Shaping an antibody interface against a helix-turn-helix protein

The target is a helix-turn-helix protein from Chitinophaga japonensis, possibly one domain of a longer chain. Its site spans short helices and adjoining loops, mixing hydrophobic and polar side chains.

Target sequence: MFIRLLFQMKQEERILKDFGKRLKAMREAKGWTQLDLAFPLKSSVSHVSKLENGHSEPGLLMLHRLAAILECTVPDLVKDA

Starting antibody Fv: VH: QVQLVQSGGGVVQPGRSLKLSCLASGYSINKVLMNWVKQRPGRGLEWIGRIFSKFDMTHYNQDFKDRFTISRDKSKNTLYLQMNSLRPEDTAVYYCARTKNNAIDDWGQGTLVTVSS VL: DIQMTQSPSTLSASVGDRVTITCKASENVDDNLSWYQQKPGKAPKLLIYGASTLQTGVPSRFSGSGSGTDFTLTISSLQPDDFATYYCGQDDSLSATFGQGTKVEVK

This is the structural model for those sequences.
């Protein structure tokens, strides 16, 4: 039971890191800086940086706003490769 | 050498409108955030709002949102502040300023607006 | 909206004194905190950004510290040119907010 919780916590860290990599890849594919993403998102460059580094978990509505701004889909941001 | 040169101030009667200008040189306003900041005589700095010129997107301090509008002319590298329905409390020096790397690192010389009857 | 509270409002000091000004943010601003100097009739001038990084051309007697909500500007040995009003400010790329200012004047 305790070992299962530690394994689950490592999985959650990986999920956030992978999301951050996909978000960064999508932003960079548009030739955008973090500011180019942050301002339409009505958020800070710091928050975008935390998302891209896996240090902040996006909420469901944030995921949809990100996909709309980046002209991609929510699965593009969260689906395992 | 970066510089912001301001113009368009003056003395106006209450209820009138005024448009301030701010010409940038040494950089493109399209790549940075541009701000307007108000300072009443003997008072502190008050942020009015900003524009991200690349996408023509703005964000305002709610105290100014209804009467003040920030715009730009990309071809002239010029920032504007449109002030409507002016009141005596709008008497202030108005600064245009650049935000780069989360700091306001370049400030115009300031434009005095005096609203009096 | 983020509120920035500076302390003290006015500070009397002599040349050579160590001067400390504090700034408190109403919520976490990470290190997105800057310090500005303003002299009468002049525009503000950026001194420190990123809480602790000196802007080019700023004397090393100026230093900044802190993160999150509590920040400090220190002048290690006050010079005649340092009598001015100082503002802290946050800028998170979405909005900016300034403290109310601290006037450093001759004792």

Numbering is sequential along each chain. Every structure and every effect on binding here is a computational prediction, not a measurement.

Initially, heavy-chain L33, R50, F52 and M57 surround target F39, while the light chain meets target K42 through S46 and K50. Each round modifies the template, the best design so far.

Round 1 makes heavy-chain K54->Y/T99->I, for a large predicted gain. In CDR-H2, K54 forms a salt bridge with target D36, whereas tyrosine lies against target W32 and hydrogen bonds to E71. In CDR-H3, threonine has no steady partner, but isoleucine meets target L35, a natural hydrophobic pairing. The pose also shifts, so credit cannot be divided. This becomes the template.

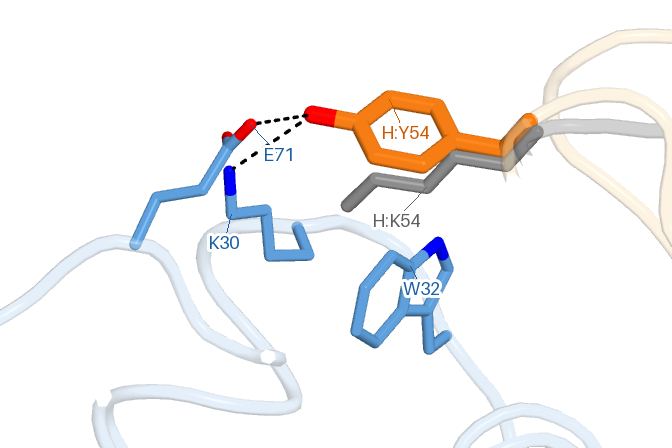
Heavy-chain K54->Y near target W32 and E71, old binder overlaid on the new pose, with the old side chain gray, the new orange and target residues blue. These views use one predicted model apiece and draw its polar contacts as dashes; some don't hold up in repeat predictions, and the text doesn't count them.

In round 2, heavy-chain K31->W with light-chain S93->T is predicted to be neutral. Either residue at 31 only grazes target W32. S93 contacts target A38 and hydrogen bonds to the S43 backbone; threonine keeps neither interaction, so both seem dispensable here. The template stays.

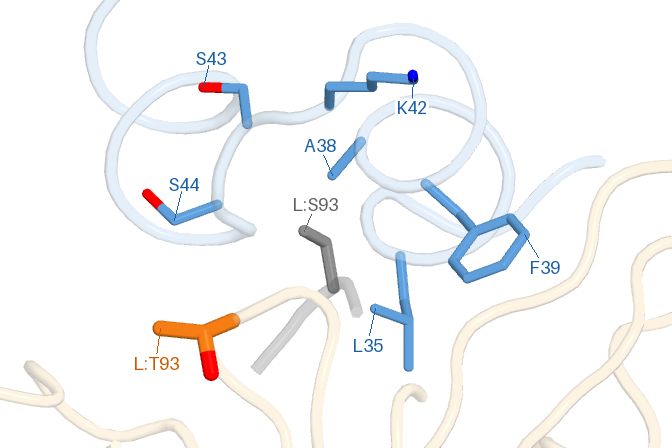
Light-chain S93->T near target A38 and S43.

Round 3, heavy-chain F52->K/N102->R, is expected to reduce affinity sharply. F52 lies against target W32, D36, F39 and P40, while N102 hydrogen bonds to the backbone of target Q34 and L35. The variant cannot be placed reliably. Long, charged side chains plausibly suit neither the aromatic patch nor the close backbone approach.

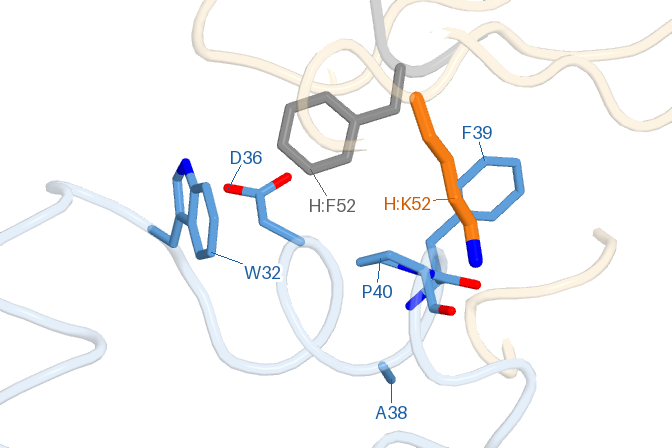
Heavy-chain F52->K near target W32, F39 and P40, overlaid on the template's pose.

Heavy-chain L33->F/I99->S, in round 4, gives a large predicted loss. Both original residues touch target L35, and L33 also reaches F39. The binding mode becomes uncertain; phenylalanine may crowd this patch, or serine may leave it uncovered.

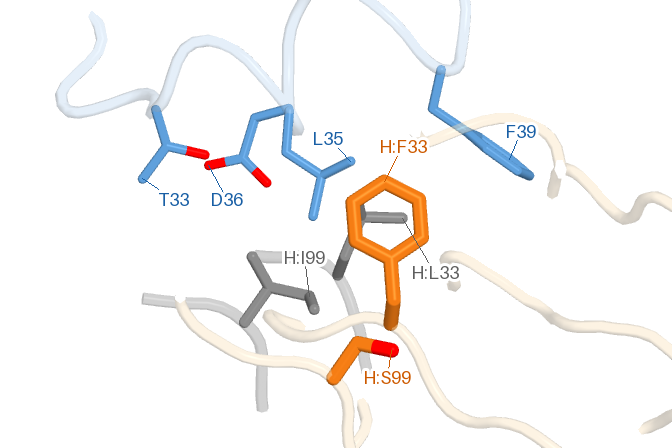
Heavy-chain L33->F/I99->S near target L35 and F39.

Round 5 combines heavy-chain F55->Y/N102->R with light-chain S93->T/L94->Y and is predicted to be strongly deleterious. In the template, F55 contacts target W32, P40 and I69, and L94 contacts target F39. No dependable pose emerges. Arginine at 102 is a recurring suspect, though hydroxyls added to hydrophobic contacts could also cost.

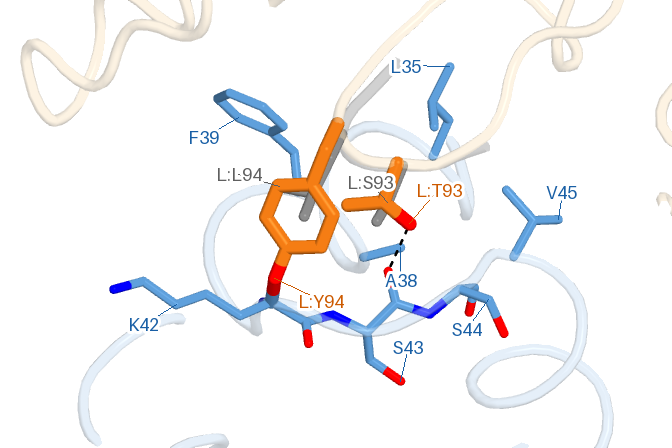
Light-chain S93->T/L94->Y near target A38, F39 and S43.

With heavy-chain Y54->G/I99->K/N102->T and light-chain S93->A, round 6 is expected to be a much weaker binder. The substitutions remove the ring beside target W32, put charge beside target L35, and alter both residues that bond to target backbone. Without a credible pose, the cause stays unresolved.

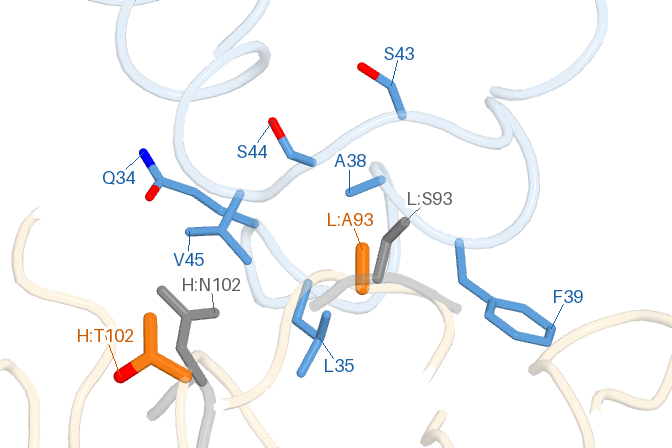
Light-chain S93->A and heavy-chain N102->T near target Q34, L35 and S43, overlaid on the template's pose.

Round 7 tries heavy-chain V32->T/L33->I/N102->F with light-chain L94->G, and the predicted loss is large. The complex is again poorly defined. V32 only brushes target D36, so likelier causes are phenylalanine's inability to make N102's side-chain hydrogen bonds, or altered packing around target F39 at 33 and 94.

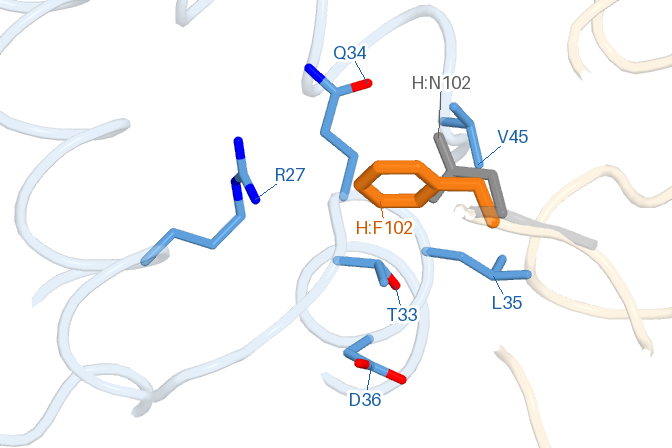
Heavy-chain N102->F near target Q34 and L35, overlaid on the template's pose.

In round 8, heavy-chain V32->S/R50->H is expected to hurt. Serine remains marginal to target D36, and histidine contacts target F39 as arginine does. However, light-chain N32 loses its hydrogen bond to target S46, and light-chain S93 replaces L94 against F39. The cost may therefore be indirect.

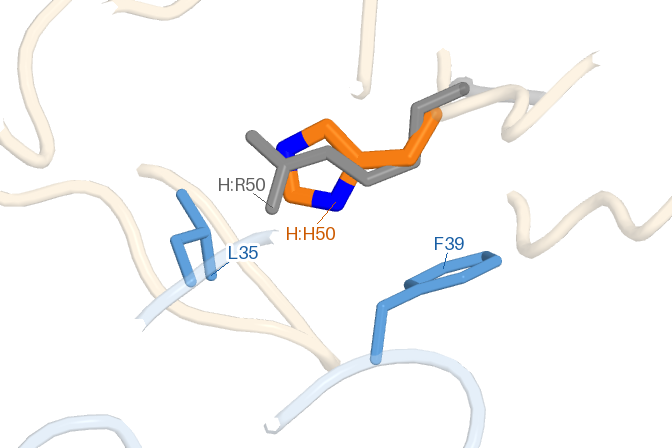
Heavy-chain R50->H near target L35 and F39.

Round 9 pairs heavy-chain N102->D with light-chain D92->R and is expected to reduce affinity greatly. No reliable pose results. Aspartate resembles asparagine in shape but cannot donate hydrogen bonds to backbone carbonyls, a possible problem at target Q34 and L35. D92 only skims the target, though arginine reverses its charge and adds bulk.

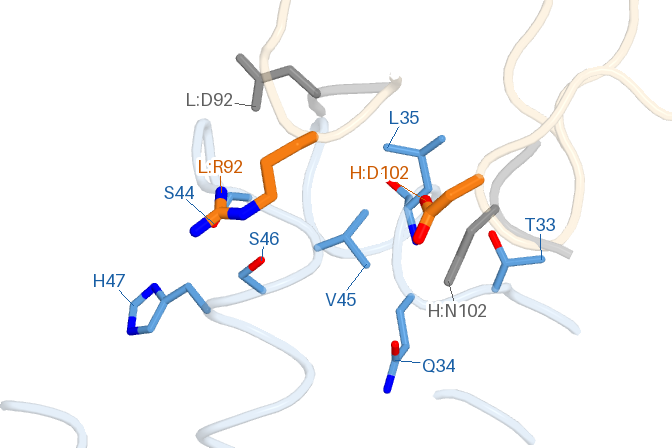
Heavy-chain N102->D and light-chain D92->R near target Q34, L35 and S44, overlaid on the template's pose.

Light-chain N32->V/S93->L, in round 10, is predicted to be highly deleterious. N32, in CDR-L1, touches target V45 and hydrogen bonds to S46. Both replacements are nonpolar, and the placement becomes uncertain. Since S93's hydrogen bond seems dispensable in round 2, leucine's bulk or the loss of N32 is the likelier explanation.

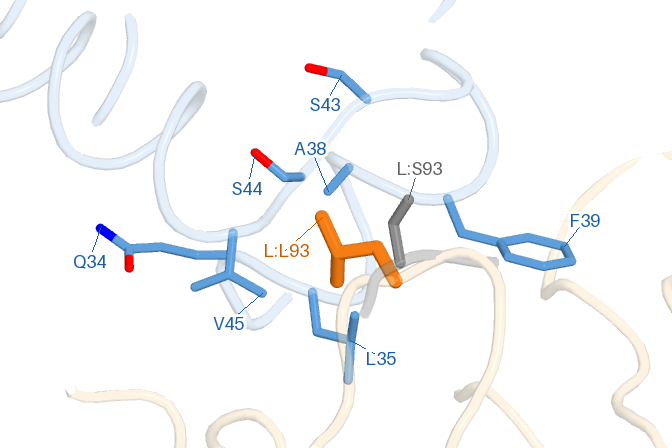
Light-chain S93->L near target A38 and S43, overlaid on the template's pose.

Round 11, heavy-chain D105->G with light-chain L94->F, is expected to enhance affinity. Leucine contacts target F39, whereas phenylalanine rests against target K42, whose long side chain suits an aromatic face. Neither residue at 105 has a steady target contact, so any effect there is presumably indirect. Heavy-chain K31 gains a backbone hydrogen bond to target W32, which heavy-chain Y54 no longer touches. Both substitutions enter the template.

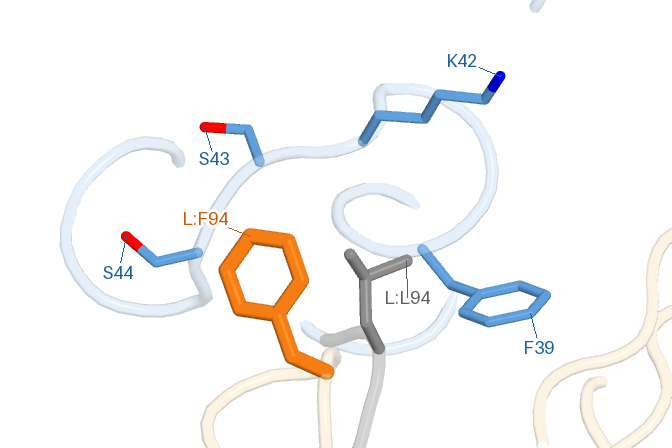
Light-chain L94->F near target F39 and K42.

In round 12, light-chain D30->Y/T53->S is expected to hurt considerably. Position 30 exchanges a hydrogen bond to target S46 for packing against it, and position 53, in CDR-L2, has no steady contact before or after. These contacts do not explain so large a loss.

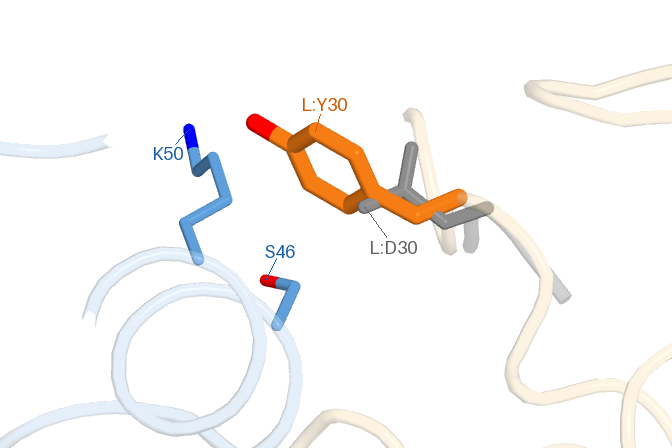
Light-chain D30->Y near target S46 and K50.

Round 13 joins heavy-chain Y54->P/N102->S to light-chain N32->M/F94->L, for a predicted loss. Proline gives up the hydrogen bond to target E71, and leucine leaves target K42; either may account for the decline. Methionine keeps contact with target V45 and adds S44. Serine still bonds to the backbone of target Q34 and L35, suggesting that a small donor can fit at 102.

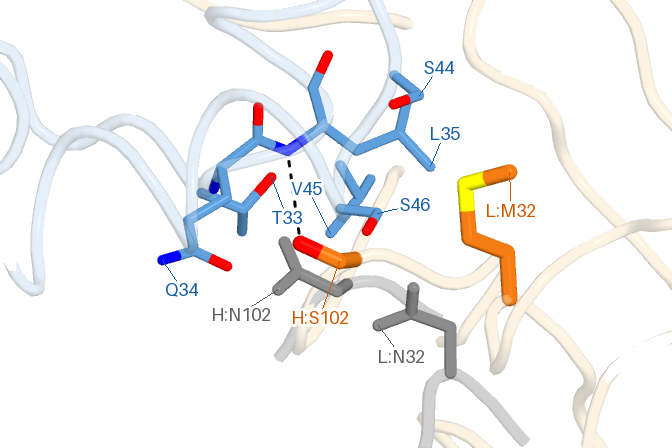
Heavy-chain N102->S and light-chain N32->M near target Q34, L35 and V45.

For round 14, heavy-chain Y54->K with light-chain D30->Y/T53->S/A96->G is predicted to be beneficial. Lysine returns to 54, now lying against target W32 and forming a salt bridge with E71 instead of its original partner, D36. Y30 rests on target S46, while 53 and 96 have no steady contacts. Because D30->Y/T53->S alone fares badly in round 12, the gain appears to depend on K54, G96 or both. All four substitutions are carried forward.

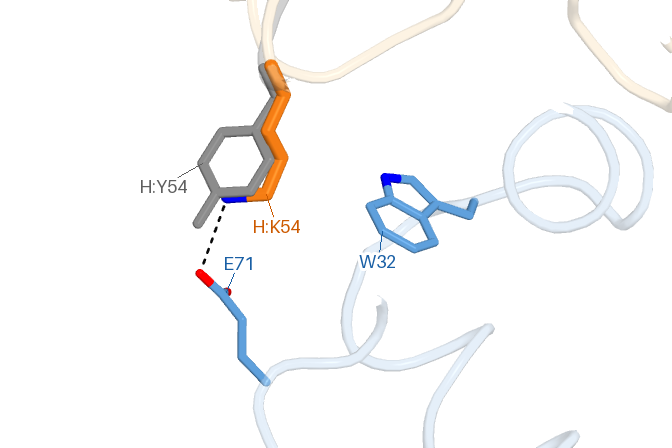
Heavy-chain Y54->K near target W32 and E71.

Round 15, heavy-chain K31->R/F52->Y/I99->V with light-chain D92->N, is expected to be a far weaker binder. Position 31 loses its backbone bond to target W32. Tyrosine hydrogen bonds to target D36 but leaves W32 and P40, and the shorter valine lets go of target T33 and L35. Position 92 moves from target S44 and V45 to K42 and S43. The pose shifts, returning heavy-chain K54 to target D36. Individually conservative substitutions can apparently add up to a poorer fit.

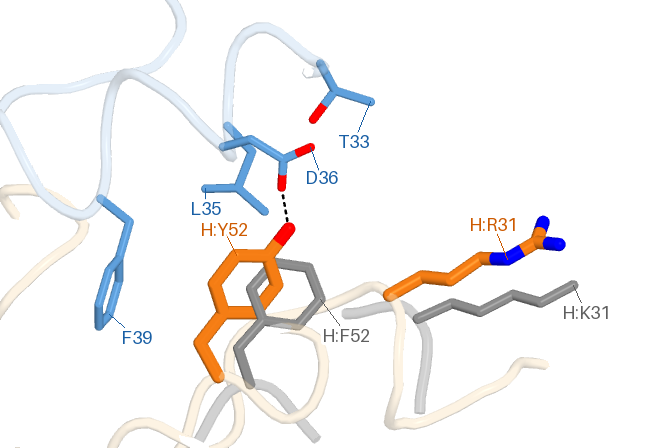
Heavy-chain F52->Y/K31->R near target L35, D36 and F39, with the old binder overlaid on the new pose.

Round 16 makes heavy-chain L33->I/N101->L and brings a large predicted loss. L33 contacts target L35, D36 and F39 and bonds to D36 through its own backbone, while N101 hardly reaches target T33. No convincing pose remains. Isoleucine branches closer to the backbone and may fit poorly, although N101->L could instead disturb CDR-H3.

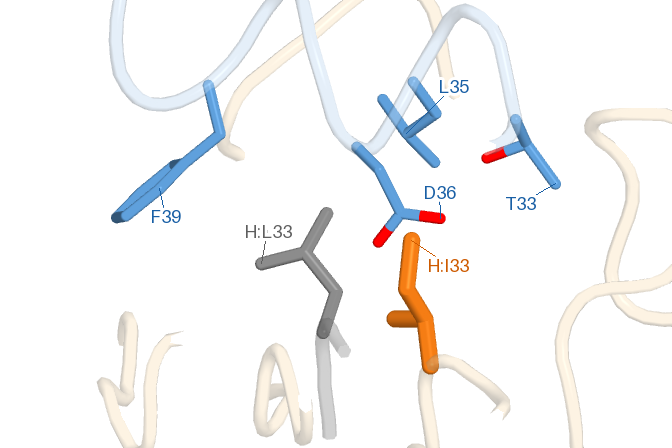
Heavy-chain L33->I near target L35, D36 and F39.

In round 17, light-chain S93->G/F94->W is expected to reduce affinity. By now S93 hydrogen bonds to the backbone of target A38, F39 and S43, which glycine has no side chain to do. Tryptophan keeps phenylalanine's contacts with target F39 and K42. The lost bonds or a more flexible CDR-L3 may be responsible, though the larger ring cannot be excluded.

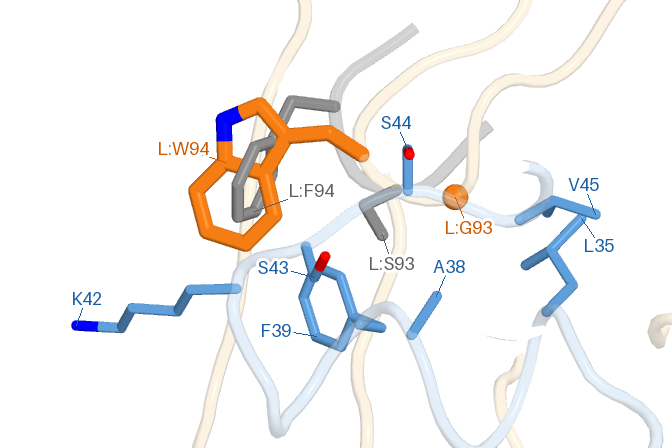
Light-chain S93->G/F94->W near target F39, K42 and S43.

The best design is the round 14 template, with a confidently modelled interface and a large predicted gain over the start. It carries heavy-chain T99->I/D105->G and light-chain D30->Y/T53->S/L94->F/A96->G.

Final sequences: VH: QVQLVQSGGGVVQPGRSLKLSCLASGYSINKVLMNWVKQRPGRGLEWIGRIFSKFDMTHYNQDFKDRFTISRDKSKNTLYLQMNSLRPEDTAVYYCARIKNNAIGDWGQGTLVTVSS VL: DIQMTQSPSTLSASVGDRVTITCKASENVYDNLSWYQQKPGKAPKLLIYGASSLQTGVPSRFSGSGSGTDFTLTISSLQPDDFATYYCGQDDSFSGTFGQGTKVEVK

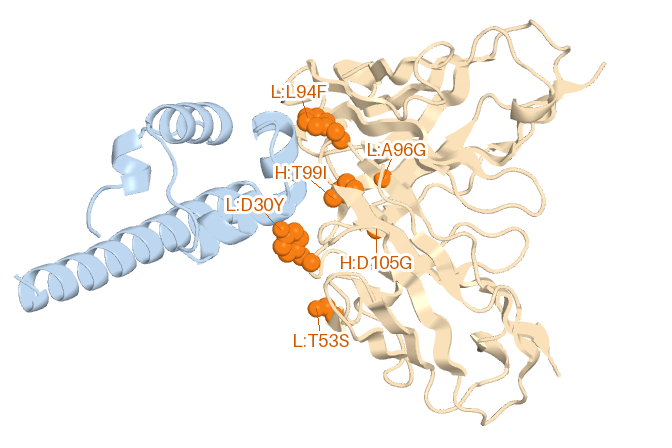
The final complex, target pale blue and binder pale orange, with side chains that differ from the start as orange spheres.

The predictions favor hydrophobic cover over target W32, L35, F39 and P40: heavy-chain leucine at 33, phenylalanine at 52 and 55, and isoleucine at 99, supported by R50 and M57. Light-chain phenylalanine at 94 spans target F39 and K42. Around this core, they favor small hydrogen-bond donors facing target backbone, heavy-chain N102 and light-chain S93, with light-chain N32 and D92 beside target V45. Heavy-chain 54 does best as a long side chain able to bond to target E71, either lysine or tyrosine.

They disfavor charge within the hydrophobic patch, reshaping heavy-chain 33, shortening heavy-chain 99, and bulk or charge at heavy-chain 102. Light-chain D30->Y/T53->S helps or hurts according to its companions. Since every substitution is tested in combination, these preferences remain inferences.